Client: How can a binder grip a surface where oily leucines lie among charged arginines, lysines and glutamates? My target is a restriction endonuclease type IV Mrr domain-containing protein from a Candidatus Aenigmatarchaeota archaeon.

Its sequence: MNLSKQFELLVGELYKRKGYRVELNKILRGKSGARHEFDGYCTKGKKVLAFEAKYSYLPISLDDFSRFLMAVDDCKIEEAHMVTNSYFSENILSLALRYRIKLIDGNILRKELIKYNLDSFIAKNDSPFSYFAKIFLDSLDRSKTLSKILIPSNQILHLKLDSIDLTKKLEI

My starting minibinder, 84 residues long: MRFAYSFVYLLVFYYLNGEPEEFWDIFYEMVKNEELIKEVIETLKKFIDFFKNSDNPDDKEILKILEKFLEVFEEILEKKEKKQ

Modelled complex:
């Protein structure tokens, strides 16, 4: 099984642990009549999402993003995620905000995998990450007290409540 | 700078899509680092420049959120600098 297929399975398992029912390599017919294959088609109650999982040594190309966006639009997918071990360009980040596509880069994916106890795959699949991942990891290292403290989920929620109060103050 | 783009993207995305746990998790980490706060502010200005002349109605909502975040991060930076 190649690395791209292993990565798709890993991302599929992540969404299963998030509580979704996951169908891999799902083919849907779009409003255009064209058929589109999604790496994952996920359902949880009334929520429907599709994901594309890209394992790459290079930053995600605009062509890859554009094909996913077109498939999402043609199939009327309500929630769409693009997941990679790599990273996204500034142009892709701006377009994803406009079109409400969730972009999960390698840094966020590693945090998600740790949260759901899938982090054994991280050790064997080091990202070909460039400078963005280094800057983000360096930032996390500077606040290492939090990352070294084994903070339970309820303590993390407590820190968020303190931040919520501050933000509500500032947003009013 | 490229990291700050991903950060600003995530803040706006989680805010727009009602994912408060993810939003606060990232927001809290970023406001602990004054150097990163400065980078976030510069990145917010660049995102604002991208969206401010758009005719797309959805871009107006994004622009409004970006401007709110700029105000919040500038206030946080100012408060941290006064404590030094």
């Amino acid at each position: 099984m190649n690395l791209s297929k292993q990565f798709e399975l890993l991302v599929g398992e992540l969404y299963k642990r998030k509580g979704y029912r996951v169908e891999l390599n799902k083919i849907l017919r779009g409003k255009s009549g064209a058929r589109h294959e999604f790496d994952g088609y996920c359902t949880k109650g009334k929520k429907v999402l599709a994901f594309e999982a890209k394992y790459s040594y290079l930053p995600i190309s605009l062509d890859d993003f554009s094909r996913f966006l077109m498939a999402v639009d043609d199939c009327k997918i309500e929630e769409a995620h693009m997941v990679t071990n790599s990273y996204f360009s500034e142009n892709i980040l701006s377009l994803a905000l406009r079109y409400r596509i969730k972009l999960i880069d390698g840094n966020i994916l590693r945090k998600e995998l740790i949260k759901y106890n899938l982090d054994s795959f991280i050790a064997k699949n080091d990202s070909p990450f460039s400078y963005f991942a280094k800057i983000f990891l360096d930032s996390l290292d500077r606040s290492k007290t939090l990352s070294k403290i084994l903070i339970p989920s309820n303590q993390i929620l407590h820190l968020k409540l303190d931040s919520i109060d501050l933000t509500k103050k500032l947003e009013i | 700078m490229r990291f700050a783009y991903s950060f600003v993207y995530l803040l706006v995305f989680y805010y727009l899509n009602g994912e408060p746990e993810e939003f606060w998790d990232i927001f809290y980490e970023m406001v602990k680092n004054e150097e990163l706060i400065k980078e976030v502010i510069e990145t917010l200005k660049k995102f604002i420049d991208f969206f401010k002349n758009s005719d797309n109605p959805d871009d107006k909502e994004i622009l409004k959120i970006l401007e709110k975040f700029l105000e919040v991060f500038e206030e946080i930076l100012e408060k941290k600098e006064k404590k030094q």

Consultant: It has to cover hydrocarbon while leaving polar groups with partners or access to water. All the structures and binding effects discussed here are computational predictions, not laboratory measurements.

Client: What happens with Y9V, in the binder's first helix?

Consultant: Y9 rests against target L93, A96, L97 and L103 and hydrogen-bonds to the backbone of I101 and L103. The candidate is expected to be a weaker binder, and has no reliable placement. Valine probably lacks the reach to fill this space, and it has no hydroxyl.

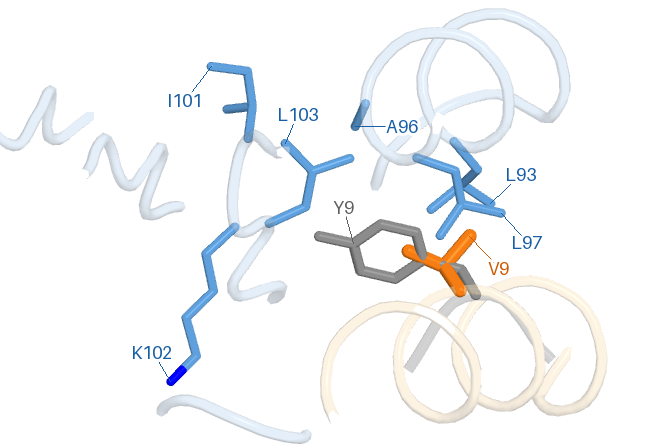
Y9V near target L93, A96, L97 and L103, with the old side chain gray, the new orange and target residues blue. Dashes in these pictures mark polar contacts in a single prediction; only those that persist from model to model count as bonds in the text.

Client: And E29D, M30Q and D59Q together?

Consultant: Only D59, in helix 4, has a steady partner, forming a salt bridge with target R98. A weaker binder is expected, its position uncertain. Losing the charge pair may matter, but the swaps aren't separated.

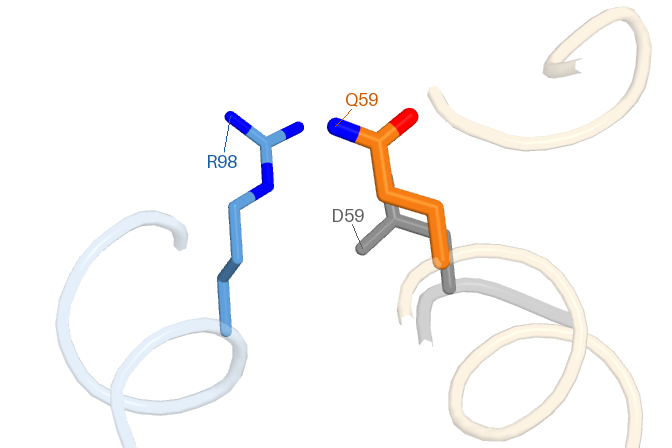
D59Q beside target R98.

Client: What about V12E, K32R and F47M?

Consultant: V12 and helix 3's F47 both touch target L97, with F47 also meeting S94; K32 has no lasting contact. This is expected to be a weaker binder, without a settled pose. Adding charge and removing a ring beside a leucine could both hurt.

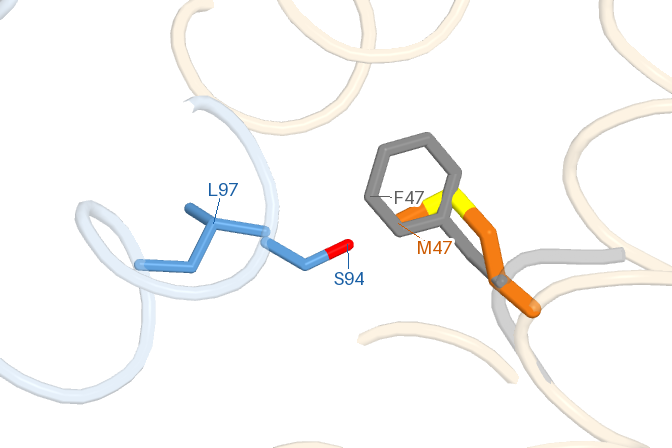
F47M beside target S94 and L97.

Client: Y15P with E61Q?

Consultant: Y15 grazes target E171, and E61 forms a salt bridge with target R100. The expectation is a weaker binder, so the start remains the running best. The new contacts are unclear; proline may distort helix 1, and glutamine cannot keep the charge pair.

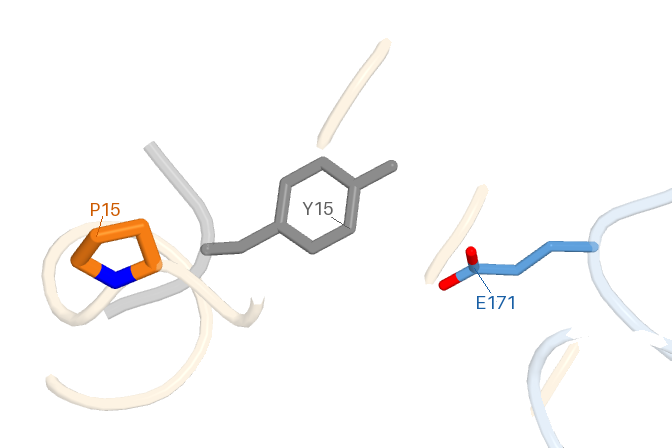
Y15P near target E171.

Client: How do N17Y, I26T and K79I fare?

Consultant: N17 brushes target R100, while the others make no steady contact. This candidate is expected to be a stronger binder and becomes the running best, carrying all three swaps forward. Y17 lies against R100 and hydrogen-bonds to the target's L97 backbone. The pose shifts, bringing binder F13 onto L97 and breaking binder E61's salt bridge. Y17 is the plausible contributor, since T26 and I79 still lack partners, but it isn't isolated.

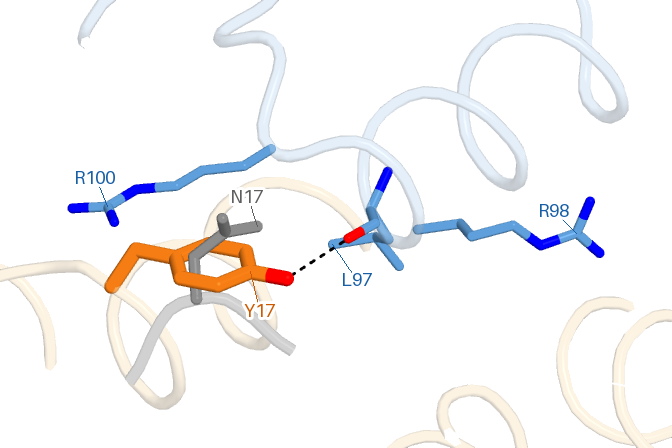
N17Y with target L97, R98 and R100.

Client: From there, L16W and K83I?

Consultant: Neither old residue steadily touches the target in this pose. A much weaker binder is expected, with no dependable placement. The contacts don't explain it.

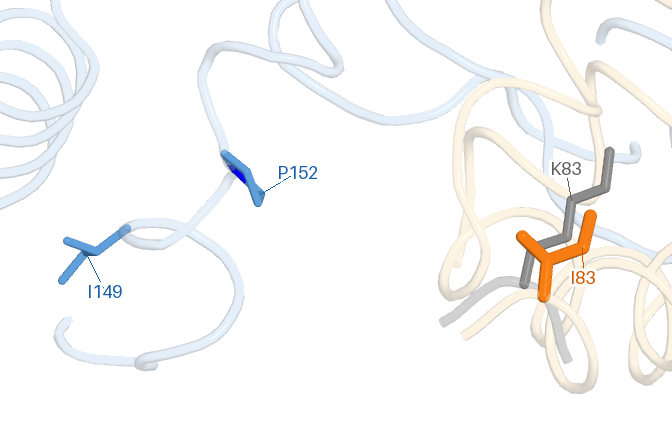
K83I near target I149 and P152.

Client: What does Y28F do?

Consultant: Y28, in helix 2, skims target L157. The candidate is expected to be a comparable binder, and the swap isn't kept. F28 skims target L170 in a shifted pose, where binder E19 and E29 gain salt bridges to target K102 and K111, respectively. The hydroxyl seems dispensable here, and extra salt bridges need not bring a gain.

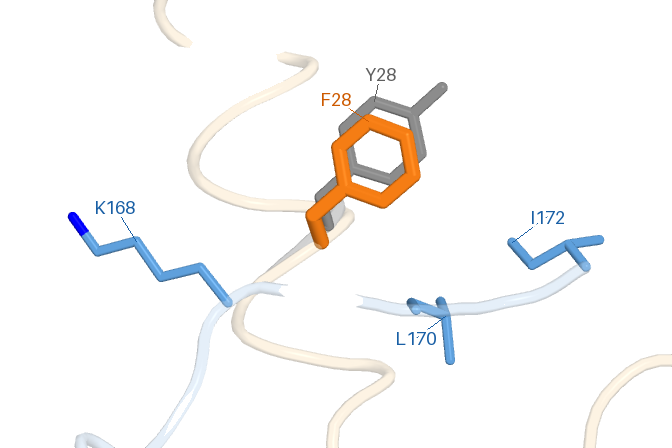
Y28F near target K168, L170 and I172.

Client: Suppose the swaps are Y5L, V12A and K32T.

Consultant: Y5 hydrogen-bonds to target E90 and leans on it and L93; V12 meets target L97, and K32 grazes target S147. This is expected to be a much weaker binder, its pose unresolved. Smaller side chains at 5 and 12 probably sacrifice packing and a hydrogen bond, though no swap can be singled out.

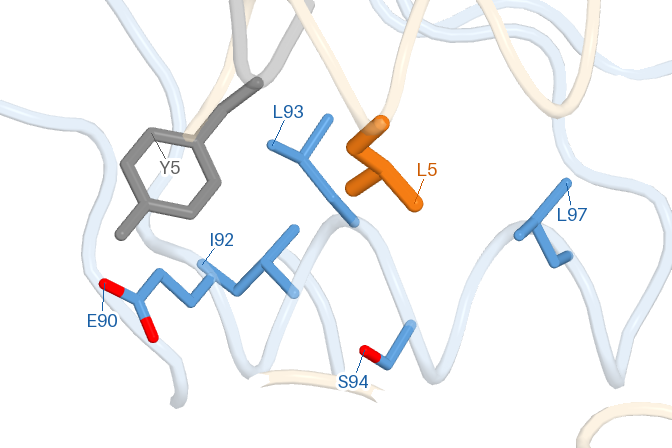
Y5L near target E90, L93 and L97.

Client: And Y15E alone?

Consultant: Y15 has no persistent target contact in the running best. A much weaker binder is expected, with no trustworthy pose. Contacts offer no explanation; the ring might support the binder's own fold.

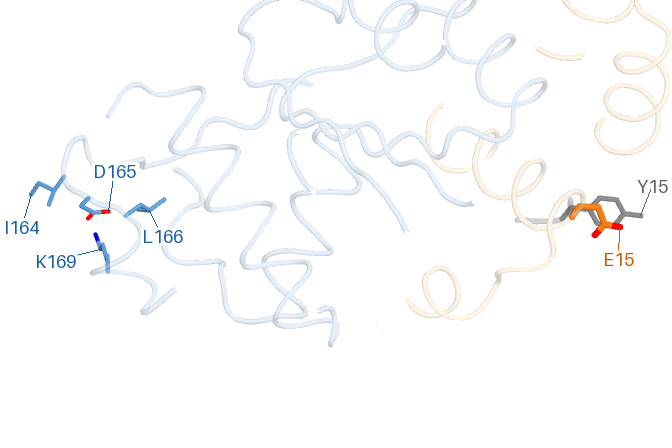
Y15E near target I164, D165, L166 and K169.

Client: E22R with K32I, in helix 2?

Consultant: E22 lightly touches target K102, as K32 does target S147. The pair is expected to make a much weaker binder, whose placement is uncertain. Arginine might repel K102, but such slight contacts are thin evidence.

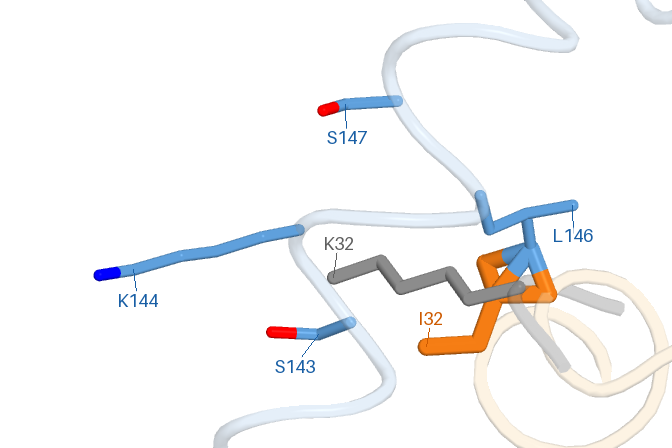
K32I near target L146 and S147.

Client: What about Y15P by itself?

Consultant: The tyrosine, again, has no steady partner. This candidate is expected to be a much weaker binder and lacks a clear pose. Proline can disrupt a helix, but glutamate also does poorly here, suggesting that the tyrosine itself matters.

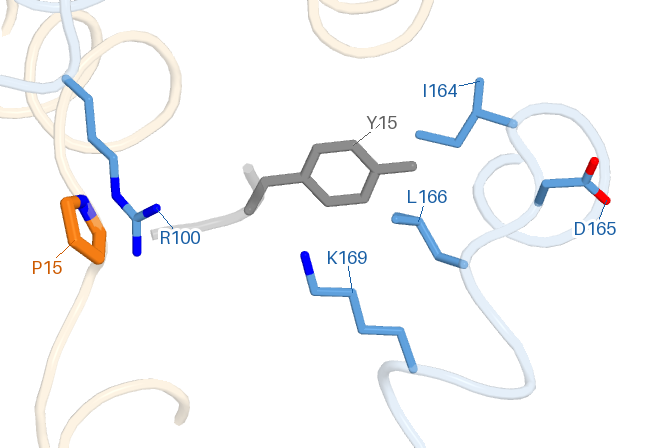
Y15P near target R100, I164 and L166.

Client: F13I and L36A?

Consultant: F13 nestles against target L97, R100, I101 and K102; L36 has no regular contact. A much weaker binder is expected, with its contacts undetermined. Isoleucine may cover this patch poorly, though L36A could also loosen the fold.

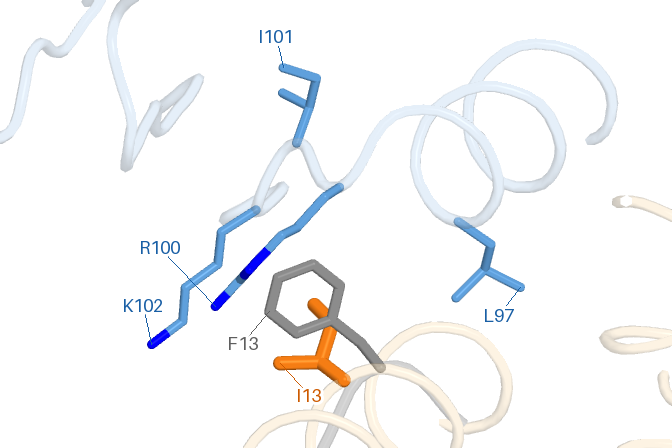
F13I with target L97, R100, I101 and K102.

Client: How about F13R, F50M and K68R?

Consultant: F13 covers that same patch, F50 touches target S94, and K68 has no steady partner. The result is expected to be a much weaker binder, with no convincing placement. Arginine beside target R100 and K102 may be repelled, although the other swaps could contribute.

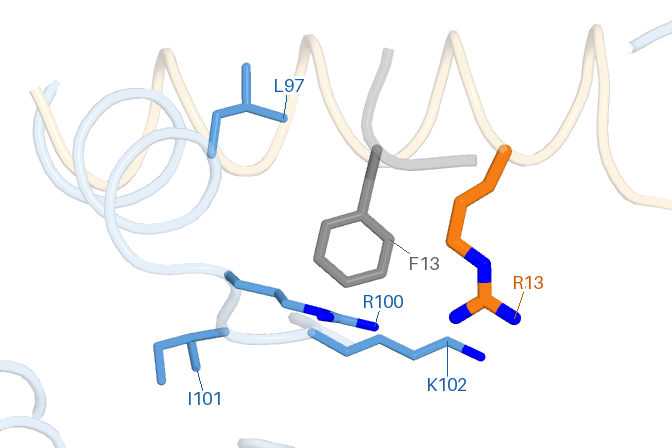
F13R among target L97, R100, I101 and K102.

Client: And F3M, F13V and I79L?

Consultant: Besides F13's contacts, F3 just reaches target N107, while I79 holds none steadily. Here too a much weaker binder is expected, its pose in doubt. These three replacements of F13 all remove the ring, which suggests that a flat aromatic face matters, though each comes with other swaps.

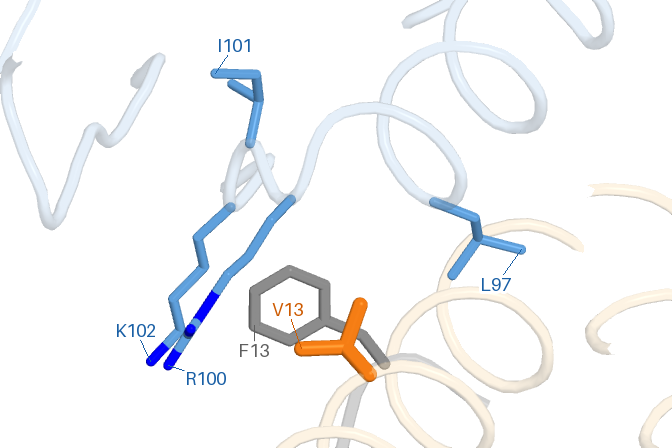
F13V beside target L97, R100, I101 and K102.

Client: What does D58R do, in helix 4?

Consultant: D58 makes no consistent target contact. The candidate is expected to be a much stronger binder and becomes the running best. R58 lies against target R98, the pose moves, and binder Y5 loses contact with target L93. Despite their like charges, arginines can stack, and neighboring binder D59 may offset the repulsion.

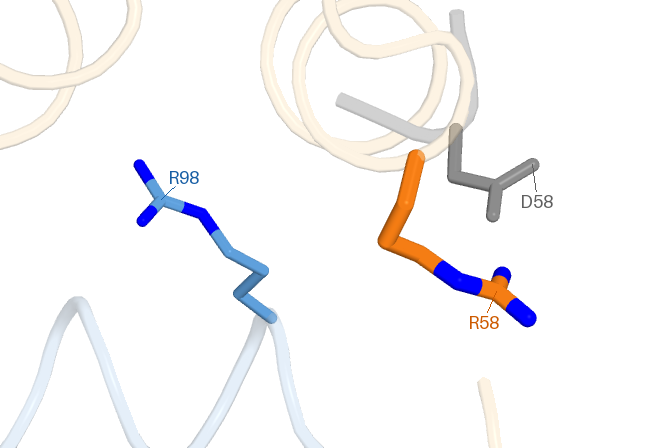
D58R beside target R98.

Client: Then Y17N, F47L and E75P?

Consultant: Y17 engages target R100 and the L97 backbone, F47 covers target L93, S94 and L97, and E75 has no stable contact. This is expected to be a much weaker binder, with no firm pose. Losing either ring, or putting proline in helix 4, could be responsible.

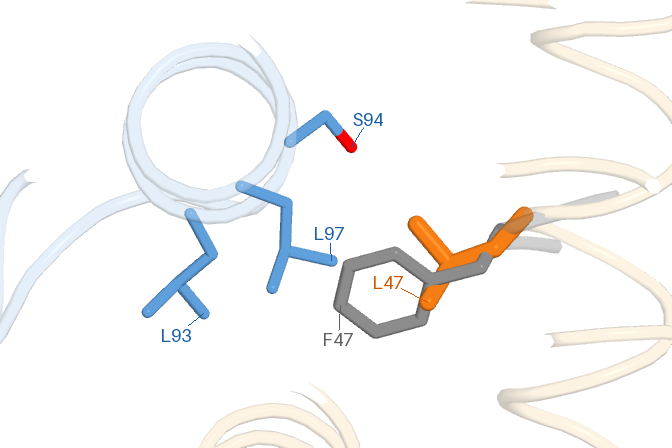
F47L with target L93, S94 and L97.

Client: What about L10Q with F13Y?

Consultant: L10 touches target I108, and F13 sits on target L97, R100, I101 and K102. A much stronger binder is expected, so both swaps join the running best. The pose shifts, but Q10 and Y13 keep the same partners, so contacts don't explain the gain. Added polarity with the ring preserved may suit this mixed surface; neither swap can take sole credit.

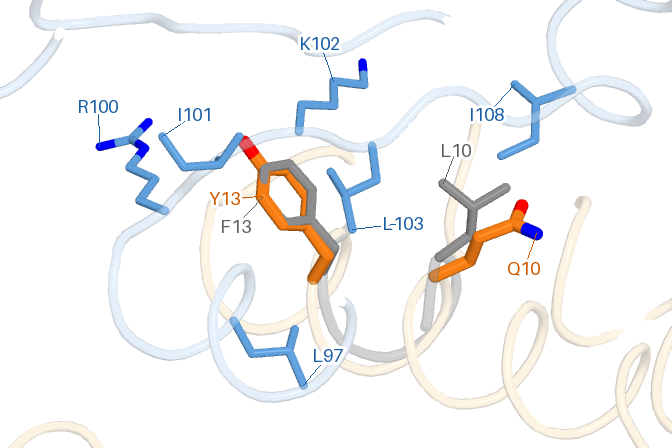
F13Y and L10Q with target L97, R100, I101, K102, L103 and I108.

Client: Which design is best overall?

Consultant: The one carrying L10Q, F13Y, N17Y, I26T, D58R and K79I. It is expected to be a much stronger binder than the start, and its interface is confidently predicted.

Its sequence: MRFAYSFVYQLVYYYLYGEPEEFWDTFYEMVKNEELIKEVIETLKKFIDFFKNSDNPRDKEILKILEKFLEVFEEILEIKEKKQ

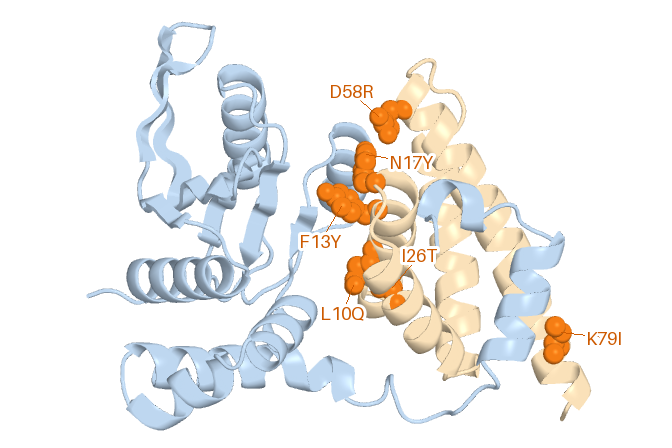
The final complex, with the target pale blue, the binder pale orange and side chains that differ from the start as orange spheres.

Client: So what does this target want from a binder?

Consultant: The predictions favor surrounding target L97 with aromatic and aliphatic side chains: binder Y9, V12, Y13, F47, F51 and I62. Tyrosines at 9 and 17 also hydrogen-bond to the target's backbone, and position 13 appears to need a ring. Glutamine is accommodated at 10, against target I108.

Around that center, they favor arginine at binder 58 alongside D59, both meeting target R98. Binder Y5, S6 and E19 supply polar partners for target E90, D105 and K102, respectively. In the final model, binder Y15, F23, W24 and Y28 cover a second oily patch around target L157 and L170.

They disfavor valine at 9 and glutamate or proline at 15, even when that tyrosine looks idle. Less certainly, because the swaps come in groups, they argue against removing the rings at 5, 13, 17 and 47, shrinking or charging V12, or neutralizing D59.